# Antibody variants against NADPH-dependent 7-cyano-7-deazaguanine reductase

This site mixes acidic and basic side chains with exposed hydrophobic ones, spread across loops, strands and a helix. A binder has to cover the nonpolar surface while finding partners for any polar groups it takes out of water. The target was NADPH-dependent 7-cyano-7-deazaguanine reductase from Vesicomyosocius okutanii subsp. Calyptogena okutanii, and the binder was an antibody Fv. All structures and binding effects were computed, not measured, and may be mistaken.

Target sequence: MSSQPNKNLKVFDNPNIERNFIIQINMPEFTCLCPKTGQPDFATLYLEYIADKVCIELKSLKMYIWSYRSKGEFHEAVTNKILDDLIQISNPRFMRLKAIFNVRGGIYTTIIAEYQQKNWTFKTKIDLQYQG

Starting design: VH: QVQLVQSGAEVKKPGASVKVSCKASGYKFTNNALHWVRQAPGQGLEWIGYIKPEDGETYYNQKFKNRVTMTRDTSTSTAYMELSRLRSEDTAVYYCARVTGGESKGRDDLDIWGQGTTLTVSS VL: DIQMTQSPSSLSASVGDRVTITCKASQSLRLNLINYLNWYQQKPGKAPKLLIYAASLLQSGVPSRFSGSGSGTDFTLTISPVQAEDFATYYCQQDYSDPVTFGAGTKLELK

Computed backbone of the complex, before any changes:
Amino acid sequence: MSSQPNKNLKVFDNPNIERNFIIQINMPEFTCLCPKTGQPDFATLYLEYIADKVCIELKSLKMYIWSYRSKGEFHEAVTNKILDDLIQISNPRFMRLKAIFNVRGGIYTTIIAEYQQKNWTFKTKIDLQYQG
Amino acid sequence: QVQLVQSGAEVKKPGASVKVSCKASGYKFTNNALHWVRQAPGQGLEWIGYIKPEDGETYYNQKFKNRVTMTRDTSTSTAYMELSRLRSEDTAVYYCARVTGGESKGRDDLDIWGQGTTLTVSS
Amino acid sequence: DIQMTQSPSSLSASVGDRVTITCKASQSLRLNLINYLNWYQQKPGKAPKLLIYAASLLQSGVPSRFSGSGSGTDFTLTISPVQAEDFATYYCQQDYSDPVTFGAGTKLELK
Repeated sequence: MSSQPNKNLKVFDNPNIERNFIIQINMPEFTCLCPKTGQPDFATLYLEYIADKVCIELKSLKMYIWSYRSKGEFHEAVTNKILDDLIQISNPRFMRLKAIFNVRGGIYTTIIAEYQQKNWTFKTKIDLQYQG
Repeated sequence: QVQLVQSGAEVKKPGASVKVSCKASGYKFTNNALHWVRQAPGQGLEWIGYIKPEDGETYYNQKFKNRVTMTRDTSTSTAYMELSRLRSEDTAVYYCARVTGGESKGRDDLDIWGQGTTLTVSS
Repeated sequence: DIQMTQSPSSLSASVGDRVTITCKASQSLRLNLINYLNWYQQKPGKAPKLLIYAASLLQSGVPSRFSGSGSGTDFTLTISPVQAEDFATYYCQQDYSDPVTFGAGTKLELK
């Protein structure tokens, strides 16, 4: 693992590209470092997306997420960076990343970041408020 | 398996009309917009417009707006493009093409193409 | 309308070469980190074949010797190494906004 996020994310062809379906991925052991103190920050990540041409390969996603354990990041920055990296390799129809950081100094932080493909509209009534 | 099969070559005189068909198979016809693109001999690709088969909504390149009509028949999974008031510069190969994907109109990367229909307009 | 300018209009290469073809848009094609730029290969008498979408994403079934790069207004298709079957005309196309527009094409001739 490096001090920078591993951009060797892999994808595979969406076998059901002709329909919309939700992929929900729960990553409960996310760890990065506080950029000010160097101490570990812990979070649960909830990734939810509707794939377009490709789906994200889970082993590479796991390795990518683990690469943050040595990286100093603000909560807001890391959540958006992960979303941006996943968008850039997959261009999904919709993607949402929710990061629930463990309490620090009496404060809990939840960051929710979303992406929608240009002109995307939800045509299926699917509950996208995944809580894990 | 996913295919677009177009009608055969046409020879027309100036002032006439032509109607080209494009029959889809191997996918749900109403899922994706169908585009029409032409290529004059020795020239590049020129986009004509699209039709959404689900509701029949169209968008035409302004160059063709008053001369082109796109329709579809969902019962036969067939799209049609009619070009009227033909001129010699309408001589071209006409392609139908689609984007692979579900109900999204977020991109127009045309990955499935018909074989093309040659139109010759000459007096 | 977004105008697409390709260069060069033609080039020659030998098998094994690295070739680059450029495409410039009259306005930015970038929205939310995605660049709405596609690359096509067309052989004589055949329909175009999609190679690259979203500027850099490889279409299924396309060999990895094809790659796309660039952002905003400036984009590049790279072929490395060139193979004999890569002799063709290449087009860029924007899908940022309607009307869809194509570049004029770049003809790759095998030396």

The prefixes H: and L: mark the binder's heavy and light chains, and unprefixed residues belong to the target. Numbering is sequential along each chain rather than following an antibody scheme.

## CDR-H3 and the neighbouring light-chain loops

H:R107Y lowered predicted affinity relative to the starting design. H:Arg107 had formed a salt bridge with Asp52, despite lying near the positive Lys53 and Arg93. Tyrosine hydrogen-bonded to Asn91 instead, and the bridge from H:Asp111 to Lys53 also disappeared. The lost charge pairing probably outweighed any relief from repulsion.

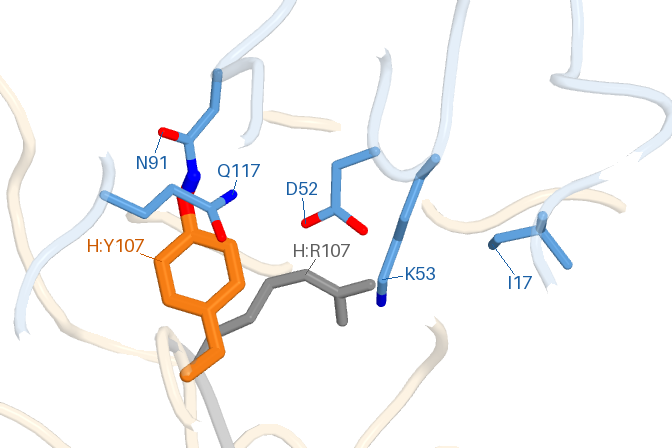
H:R107Y near Asp52, Lys53 and Asn91, with the old side chain gray, the new one orange and target residues blue. Only one of the repeated predictions is pictured each time, with dashes for its possible hydrogen bonds; some don't hold up in repeat predictions, and the text doesn't count them.

With H:G106D + L:I34S + L:S60R, predicted affinity was far lower. Originally H:Gly106 grazed Gln117 and Lys118, L:Ile34 rested against Ile87, Asn91 and Tyr115, and L:Ser60 hydrogen-bonded to Asp13. The variant could not be placed reliably on the target. Loss of the isoleucine's hydrophobic surface was one plausible cause, but no mutation could be singled out.

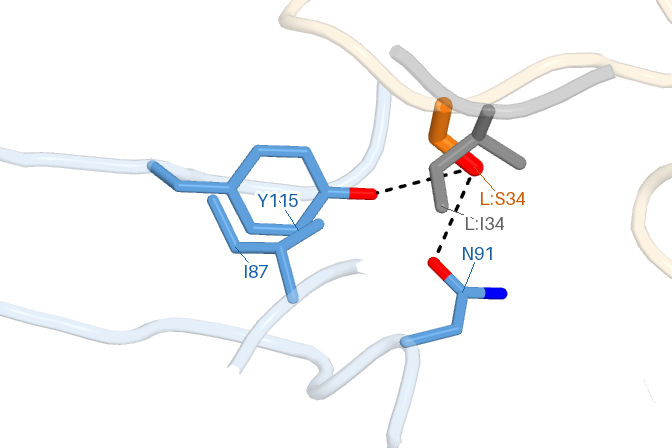
L:I34S beside Ile87, Asn91 and Tyr115.

H:G101S also gave far lower predicted affinity. Where glycine had only skimmed the target, serine hydrogen-bonded to Glu18, Arg93 and the backbone of Ile17. Meanwhile H:Thr100 left Ile17 and H:Asp111 lost its salt bridge to Lys53. The new bonds may have come at the cost of a less favorable arrangement elsewhere in CDR-H3.

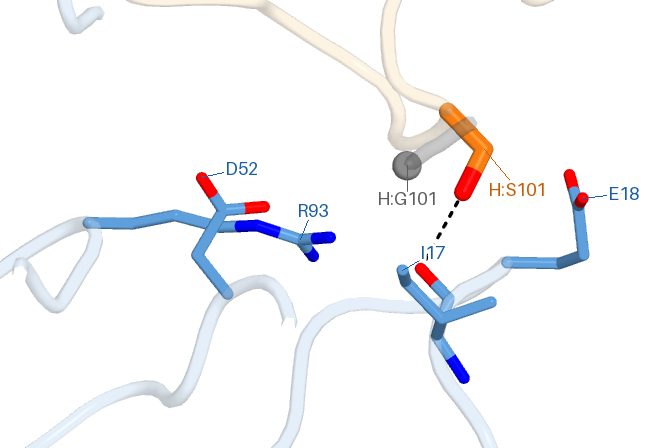
H:G101S among Ile17, Glu18, Asp52 and Arg93.

Predicted affinity was about the same for H:G102K. Lysine kept glycine's backbone hydrogen bond to Ile17 and lay along Glu18 and Arg19. Its neighbour H:Glu103 gained a salt bridge with Arg93 but also approached the negative Asp52, so gains and costs may have cancelled.

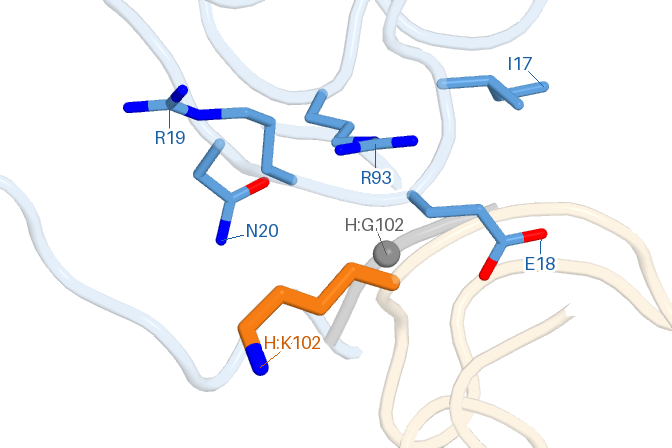
H:G102K with Ile17, Glu18, Arg19 and Arg93.

## CDR-L1 at the helix and Tyr115

L:N32D resulted in lower predicted affinity. Aspartate lay against Tyr115 as asparagine had, while nearby L:Ile34 lost contact with Ile87. The two side chains are similar in shape, which suggested a cost for partly burying a negative charge without a partner.

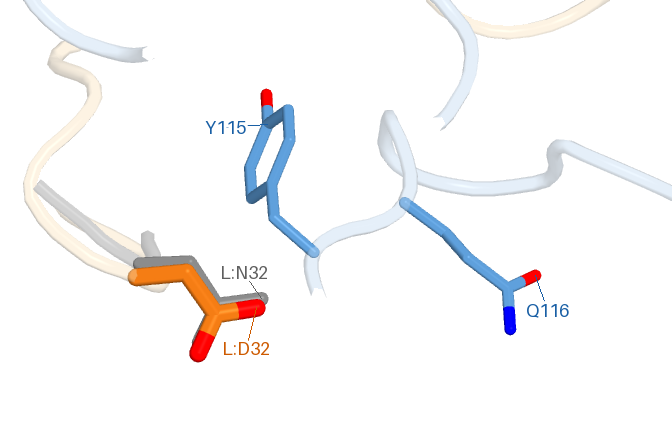
L:N32D next to Tyr115 and Gln116.

L:L33P left predicted affinity essentially unchanged. Leucine had touched Asp84, and proline extended that helix contact to Ile87 and Gln88. This was possibly offset by the loss of the salt bridge from H:Arg98 to Glu18 and of L:Asn32's contact with Tyr115. The starting sequence remained the best design so far.

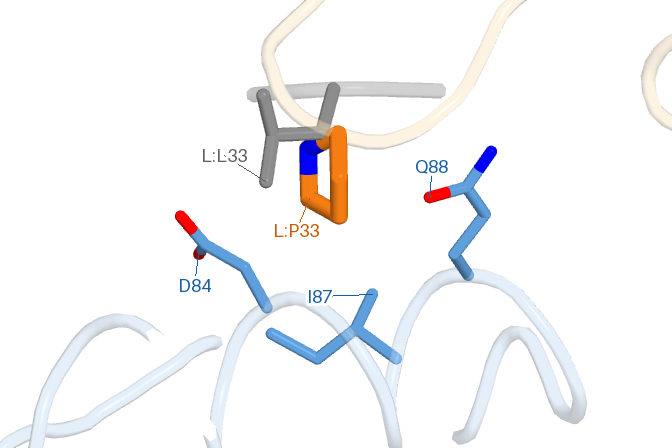
L:L33P against Asp84, Ile87 and Gln88.

## The target loops at Glu18 and Lys118

With H:G102P, predicted affinity was slightly higher, and this became the best design so far. Glycine's backbone hydrogen bond to Ile17 gave way to a proline ring resting on Glu18 and Arg93. Further along the loop, H:Ser104 gained a hydrogen bond to Asn20 and H:Arg107 lost its bridge to Asp52. Proline restricts backbone motion, which together with the packing may have tipped the balance.

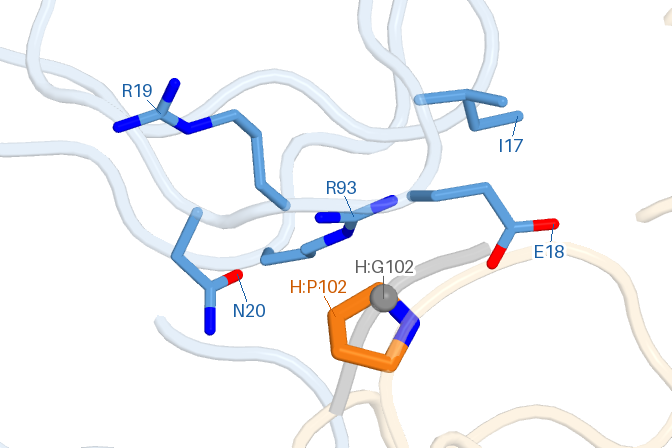
H:G102P near Ile17, Glu18, Asn20 and Arg93.

Adding H:K28T + L:L31Y gave higher predicted affinity, and both mutations were carried forward. Neither lysine nor threonine at H:28, in CDR-H1, made a lasting target contact. In CDR-L1, tyrosine lay against Lys118 as leucine had, and L:Tyr96 now packed there too. Aromatic rings can cover the long aliphatic stem of a lysine, but the contribution of each mutation was not isolated.

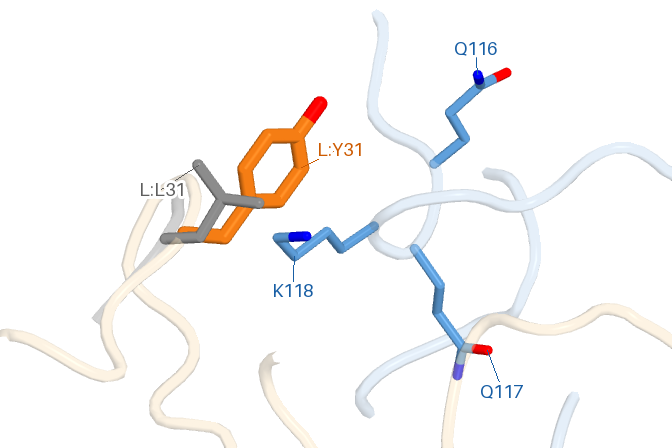
L:L31Y alongside Gln116, Gln117 and Lys118.

## Around Lys53, Asn91 and Tyr115

Predicted affinity for H:D111E + L:N32I + L:L57T was far lower than for the best design so far. Glutamate did not keep H:Asp111's salt bridge to Lys53, and threonine did not keep L:Leu57's contact with Ile89, while L:Ile32 stayed on Tyr115. The binder shifted, losing hydrogen bonds and a salt bridge to Glu18. Either lost contact at the mutated positions could have helped to unseat it.

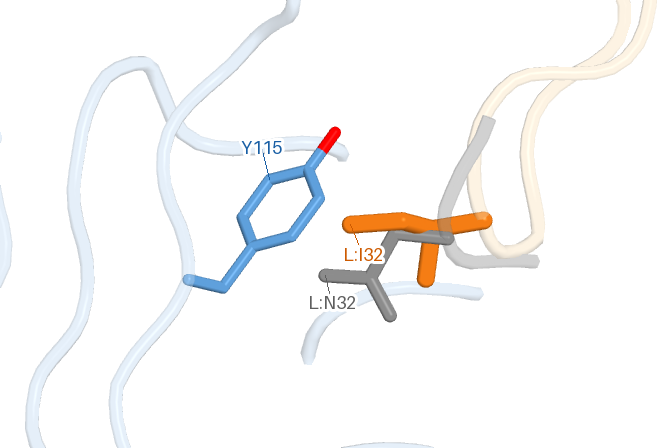
L:N32I facing Tyr115.

The single mutation L:I34Q made predicted affinity far lower. Isoleucine had packed against Asn91 and Tyr115. Glutamine still touched Tyr115 and hydrogen-bonded to the Ile87 backbone, but L:Leu33 left Ile87 and H:Asn31 lost its bonds to Glu18. The new hydrogen bond probably did not repay the cost of moving an amide from water onto a largely nonpolar patch.

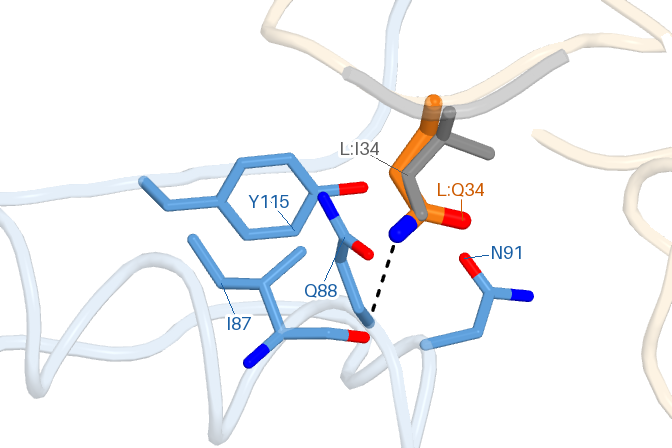
L:I34Q among Ile87, Gln88, Asn91 and Tyr115.

For H:G101N + L:Q59L, predicted affinity was lower. Asparagine replaced glycine's glancing contacts with hydrogen bonds to Arg93 and Gln117, while H:Thr100 came off Ile17 and H:Asn31 stopped bonding to Glu18. In CDR-L2, leucine touched Lys53 but could not accept the hydrogen bond that glutamine had. Either the rearranged heavy-chain contacts or the lysine's lost partner could have been responsible.

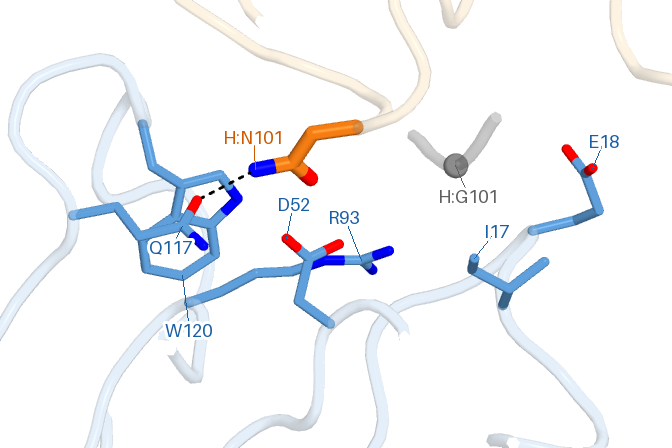
H:G101N with Ile17, Glu18, Arg93 and Gln117.

H:R107T + L:Y31W likewise lowered predicted affinity. Tryptophan spread from Tyr115 to Lys118, where tyrosine had touched only Lys118. Threonine kept contact with Gln117 but gave up the Asp52 salt bridge, which H:Arg107 had regained in the best design so far. As with H:R107Y, losing that bridge was a plausible cost, although the bulkier tryptophan could also have contributed.

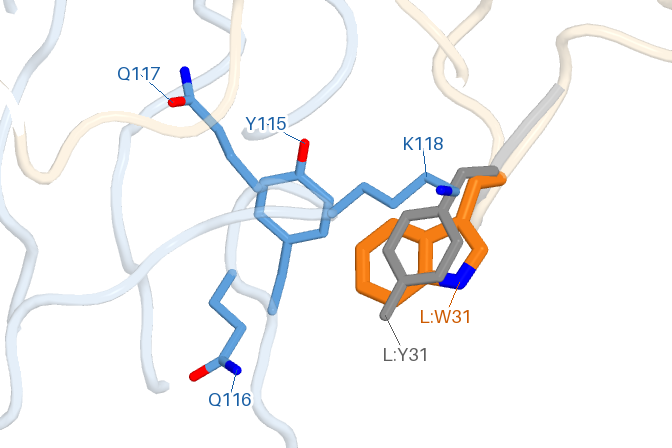
L:Y31W along Tyr115, Gln116, Gln117 and Lys118.

L:N32I + L:I34L made little difference to predicted affinity and was not kept. Position L:32 still touched Tyr115, and leucine preserved L:Ile34's contacts with Asn91 and Tyr115. Set beside the glutamine variant, this suggested that hydrophobic character mattered more than exact shape at L:34. It also made L:N32I a less likely cause of the earlier drop with H:D111E and L:L57T.

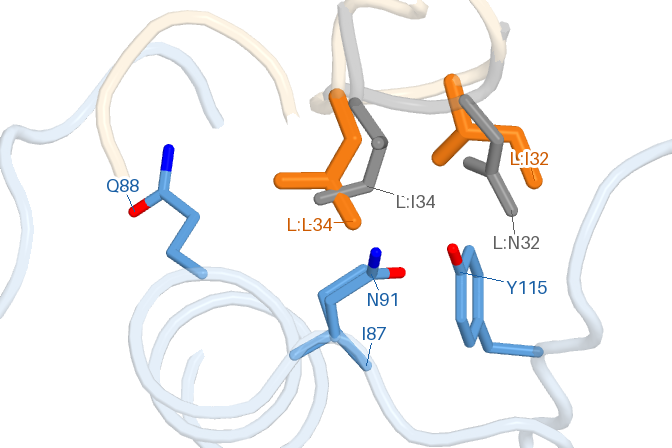
L:N32I + L:I34L near Ile87, Asn91 and Tyr115.

## CDR-H3 near Arg93 and the light-chain flank

Predicted affinity held about level with H:K105H, so lysine stayed. Lysine had only brushed Asn119, whereas histidine settled against Arg93 and Trp120. Elsewhere H:Asn31 lost a hydrogen bond to Glu18 and L:Leu33 left Ile87, perhaps cancelling the added packing.

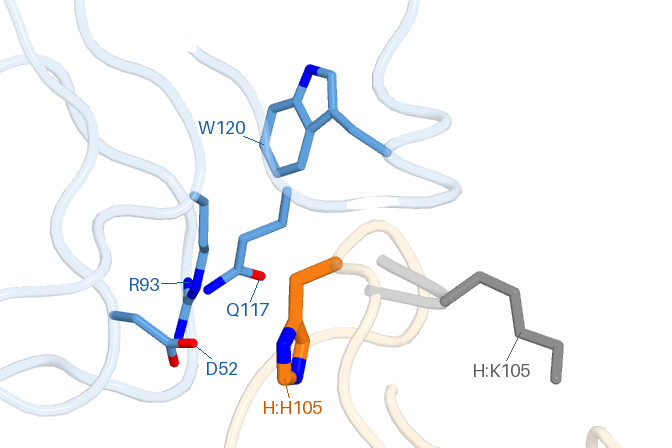
H:K105H near Arg93 and Trp120, with the old binder superposed on the new pose.

H:G101T + H:D108G + L:L33P had higher predicted affinity and became the best design so far. Unlike the lightly touching glycine, H:Thr101 hydrogen-bonded to Asp52 and packed against it and Arg93. Position H:108 had no lasting contact before or after. L:Pro33 added Gln88 and Tyr115 to leucine's contacts with Asp84 and Ile87. H:Glu54 gained a salt bridge to Lys123, and H:Thr28 bonded to Glu18 as H:Arg98 let go of it.

No single mutation could take the credit. L:L33P alone had been neutral in the starting design, and the serine and asparagine variants at H:101 had fared poorly. Glycine at H:108 may have given the loop freedom to accommodate threonine, but this was not tested separately.

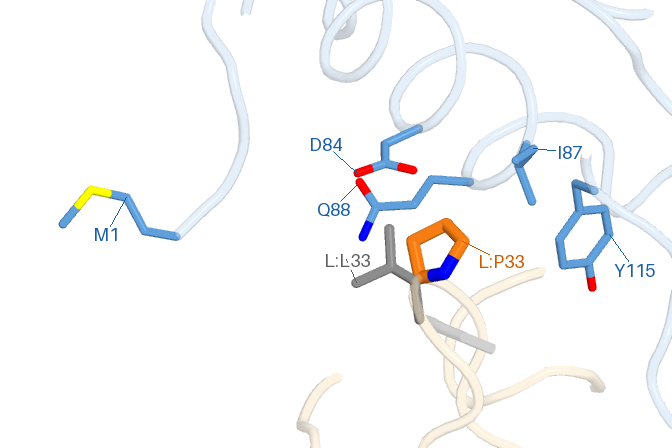
L:L33P with Asp84, Ile87, Gln88 and Tyr115.

With H:P102I + L:Y31T, predicted affinity scarcely moved, and neither mutation was kept. Isoleucine preserved proline's packing against Glu18 and Arg93 and its backbone bond to Trp120, and also reached Arg19. Threonine merely grazed Lys118, where tyrosine had by now spanned Tyr115 to Lys118. Heavy-chain gains, including a restored bridge from H:Arg98 to Glu18, may have balanced the light-chain loss.

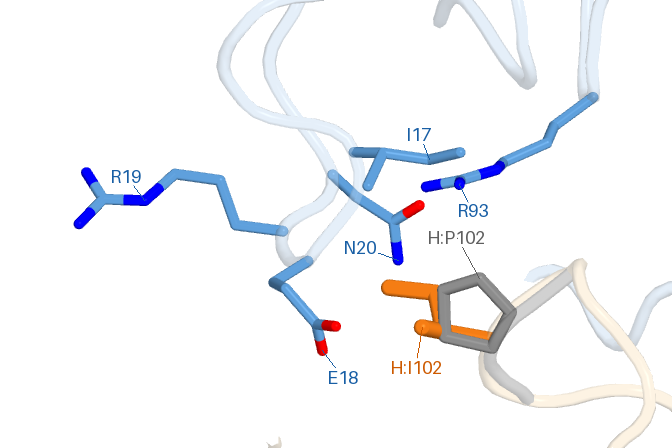
H:P102I beside Glu18, Arg19 and Arg93.

L:Y31T + L:L57D + L:D95T gave far lower predicted affinity. It replaced the tyrosine along Tyr115 to Lys118, the leucine on Ile89, and the CDR-L3 aspartate whose backbone bonded to Asn119. The modelled complex was too uncertain for new contacts to be read. A charge facing the hydrophobic Ile89 was a reasonable suspect, though the other mutations could not be excluded.

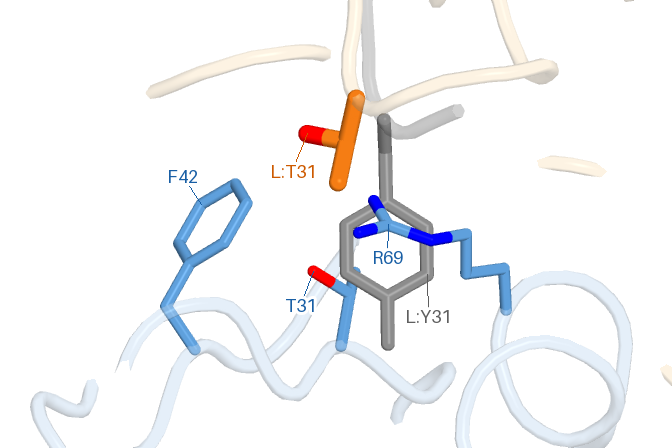
L:Y31T with the target's Thr31, Phe42 and Arg69, the old binder superposed on the new pose.

## The whole interface

The best design overall carried H:K28T + H:G101T + H:G102P + H:D108G + L:L31Y + L:L33P. Its predicted affinity was far higher than that of the start, and its interface was modelled with confidence.

Final design: VH: QVQLVQSGAEVKKPGASVKVSCKASGYTFTNNALHWVRQAPGQGLEWIGYIKPEDGETYYNQKFKNRVTMTRDTSTSTAYMELSRLRSEDTAVYYCARVTTPESKGRGDLDIWGQGTTLTVSS VL: DIQMTQSPSSLSASVGDRVTITCKASQSLRYNPINYLNWYQQKPGKAPKLLIYAASLLQSGVPSRFSGSGSGTDFTLTISPVQAEDFATYYCQQDYSDPVTFGAGTKLELK

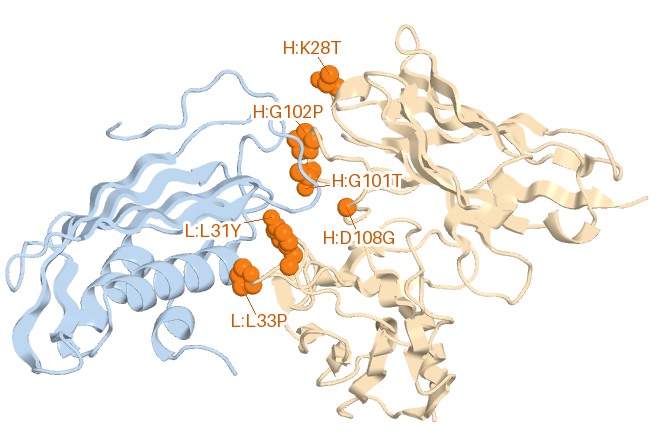
The final complex, with the target pale blue, the binder pale orange and side chains that differ from the start as orange spheres.

On the light chain, the predictions favored nonpolar cover for the helix and Tyr115. The clearest preference was for an aliphatic side chain at L:34, either isoleucine or leucine, with proline or leucine beside it at L:33. Leucine at L:57 against Ile89 and tyrosine at L:31 along Lys118 also appeared useful, although that evidence came only from combined mutations. L:Tyr36 and L:Tyr96 held Lys118 through packing and backbone hydrogen bonds.

On the heavy chain, they favored proline at H:102 against Glu18 and Arg93, threonine at H:101 by Asp52 when accompanied by H:Gly108 and L:Pro33, and keeping arginine at H:107, which ended up bonded to Asn119. Target charges had complementary partners in the final model: H:Asp109 and L:Gln59 for Lys53, H:Glu54 for Lys123, and H:Thr28 for Glu18.

The predictions argued against polar side chains at L:34 and a negative charge at L:32 and, less directly, against polar residues at L:57 or taking partners away from Lys53. They also gave little reason to pursue hydrogen bonds for their own sake, since several variants gained them locally, lost contacts elsewhere and had lower predicted affinity.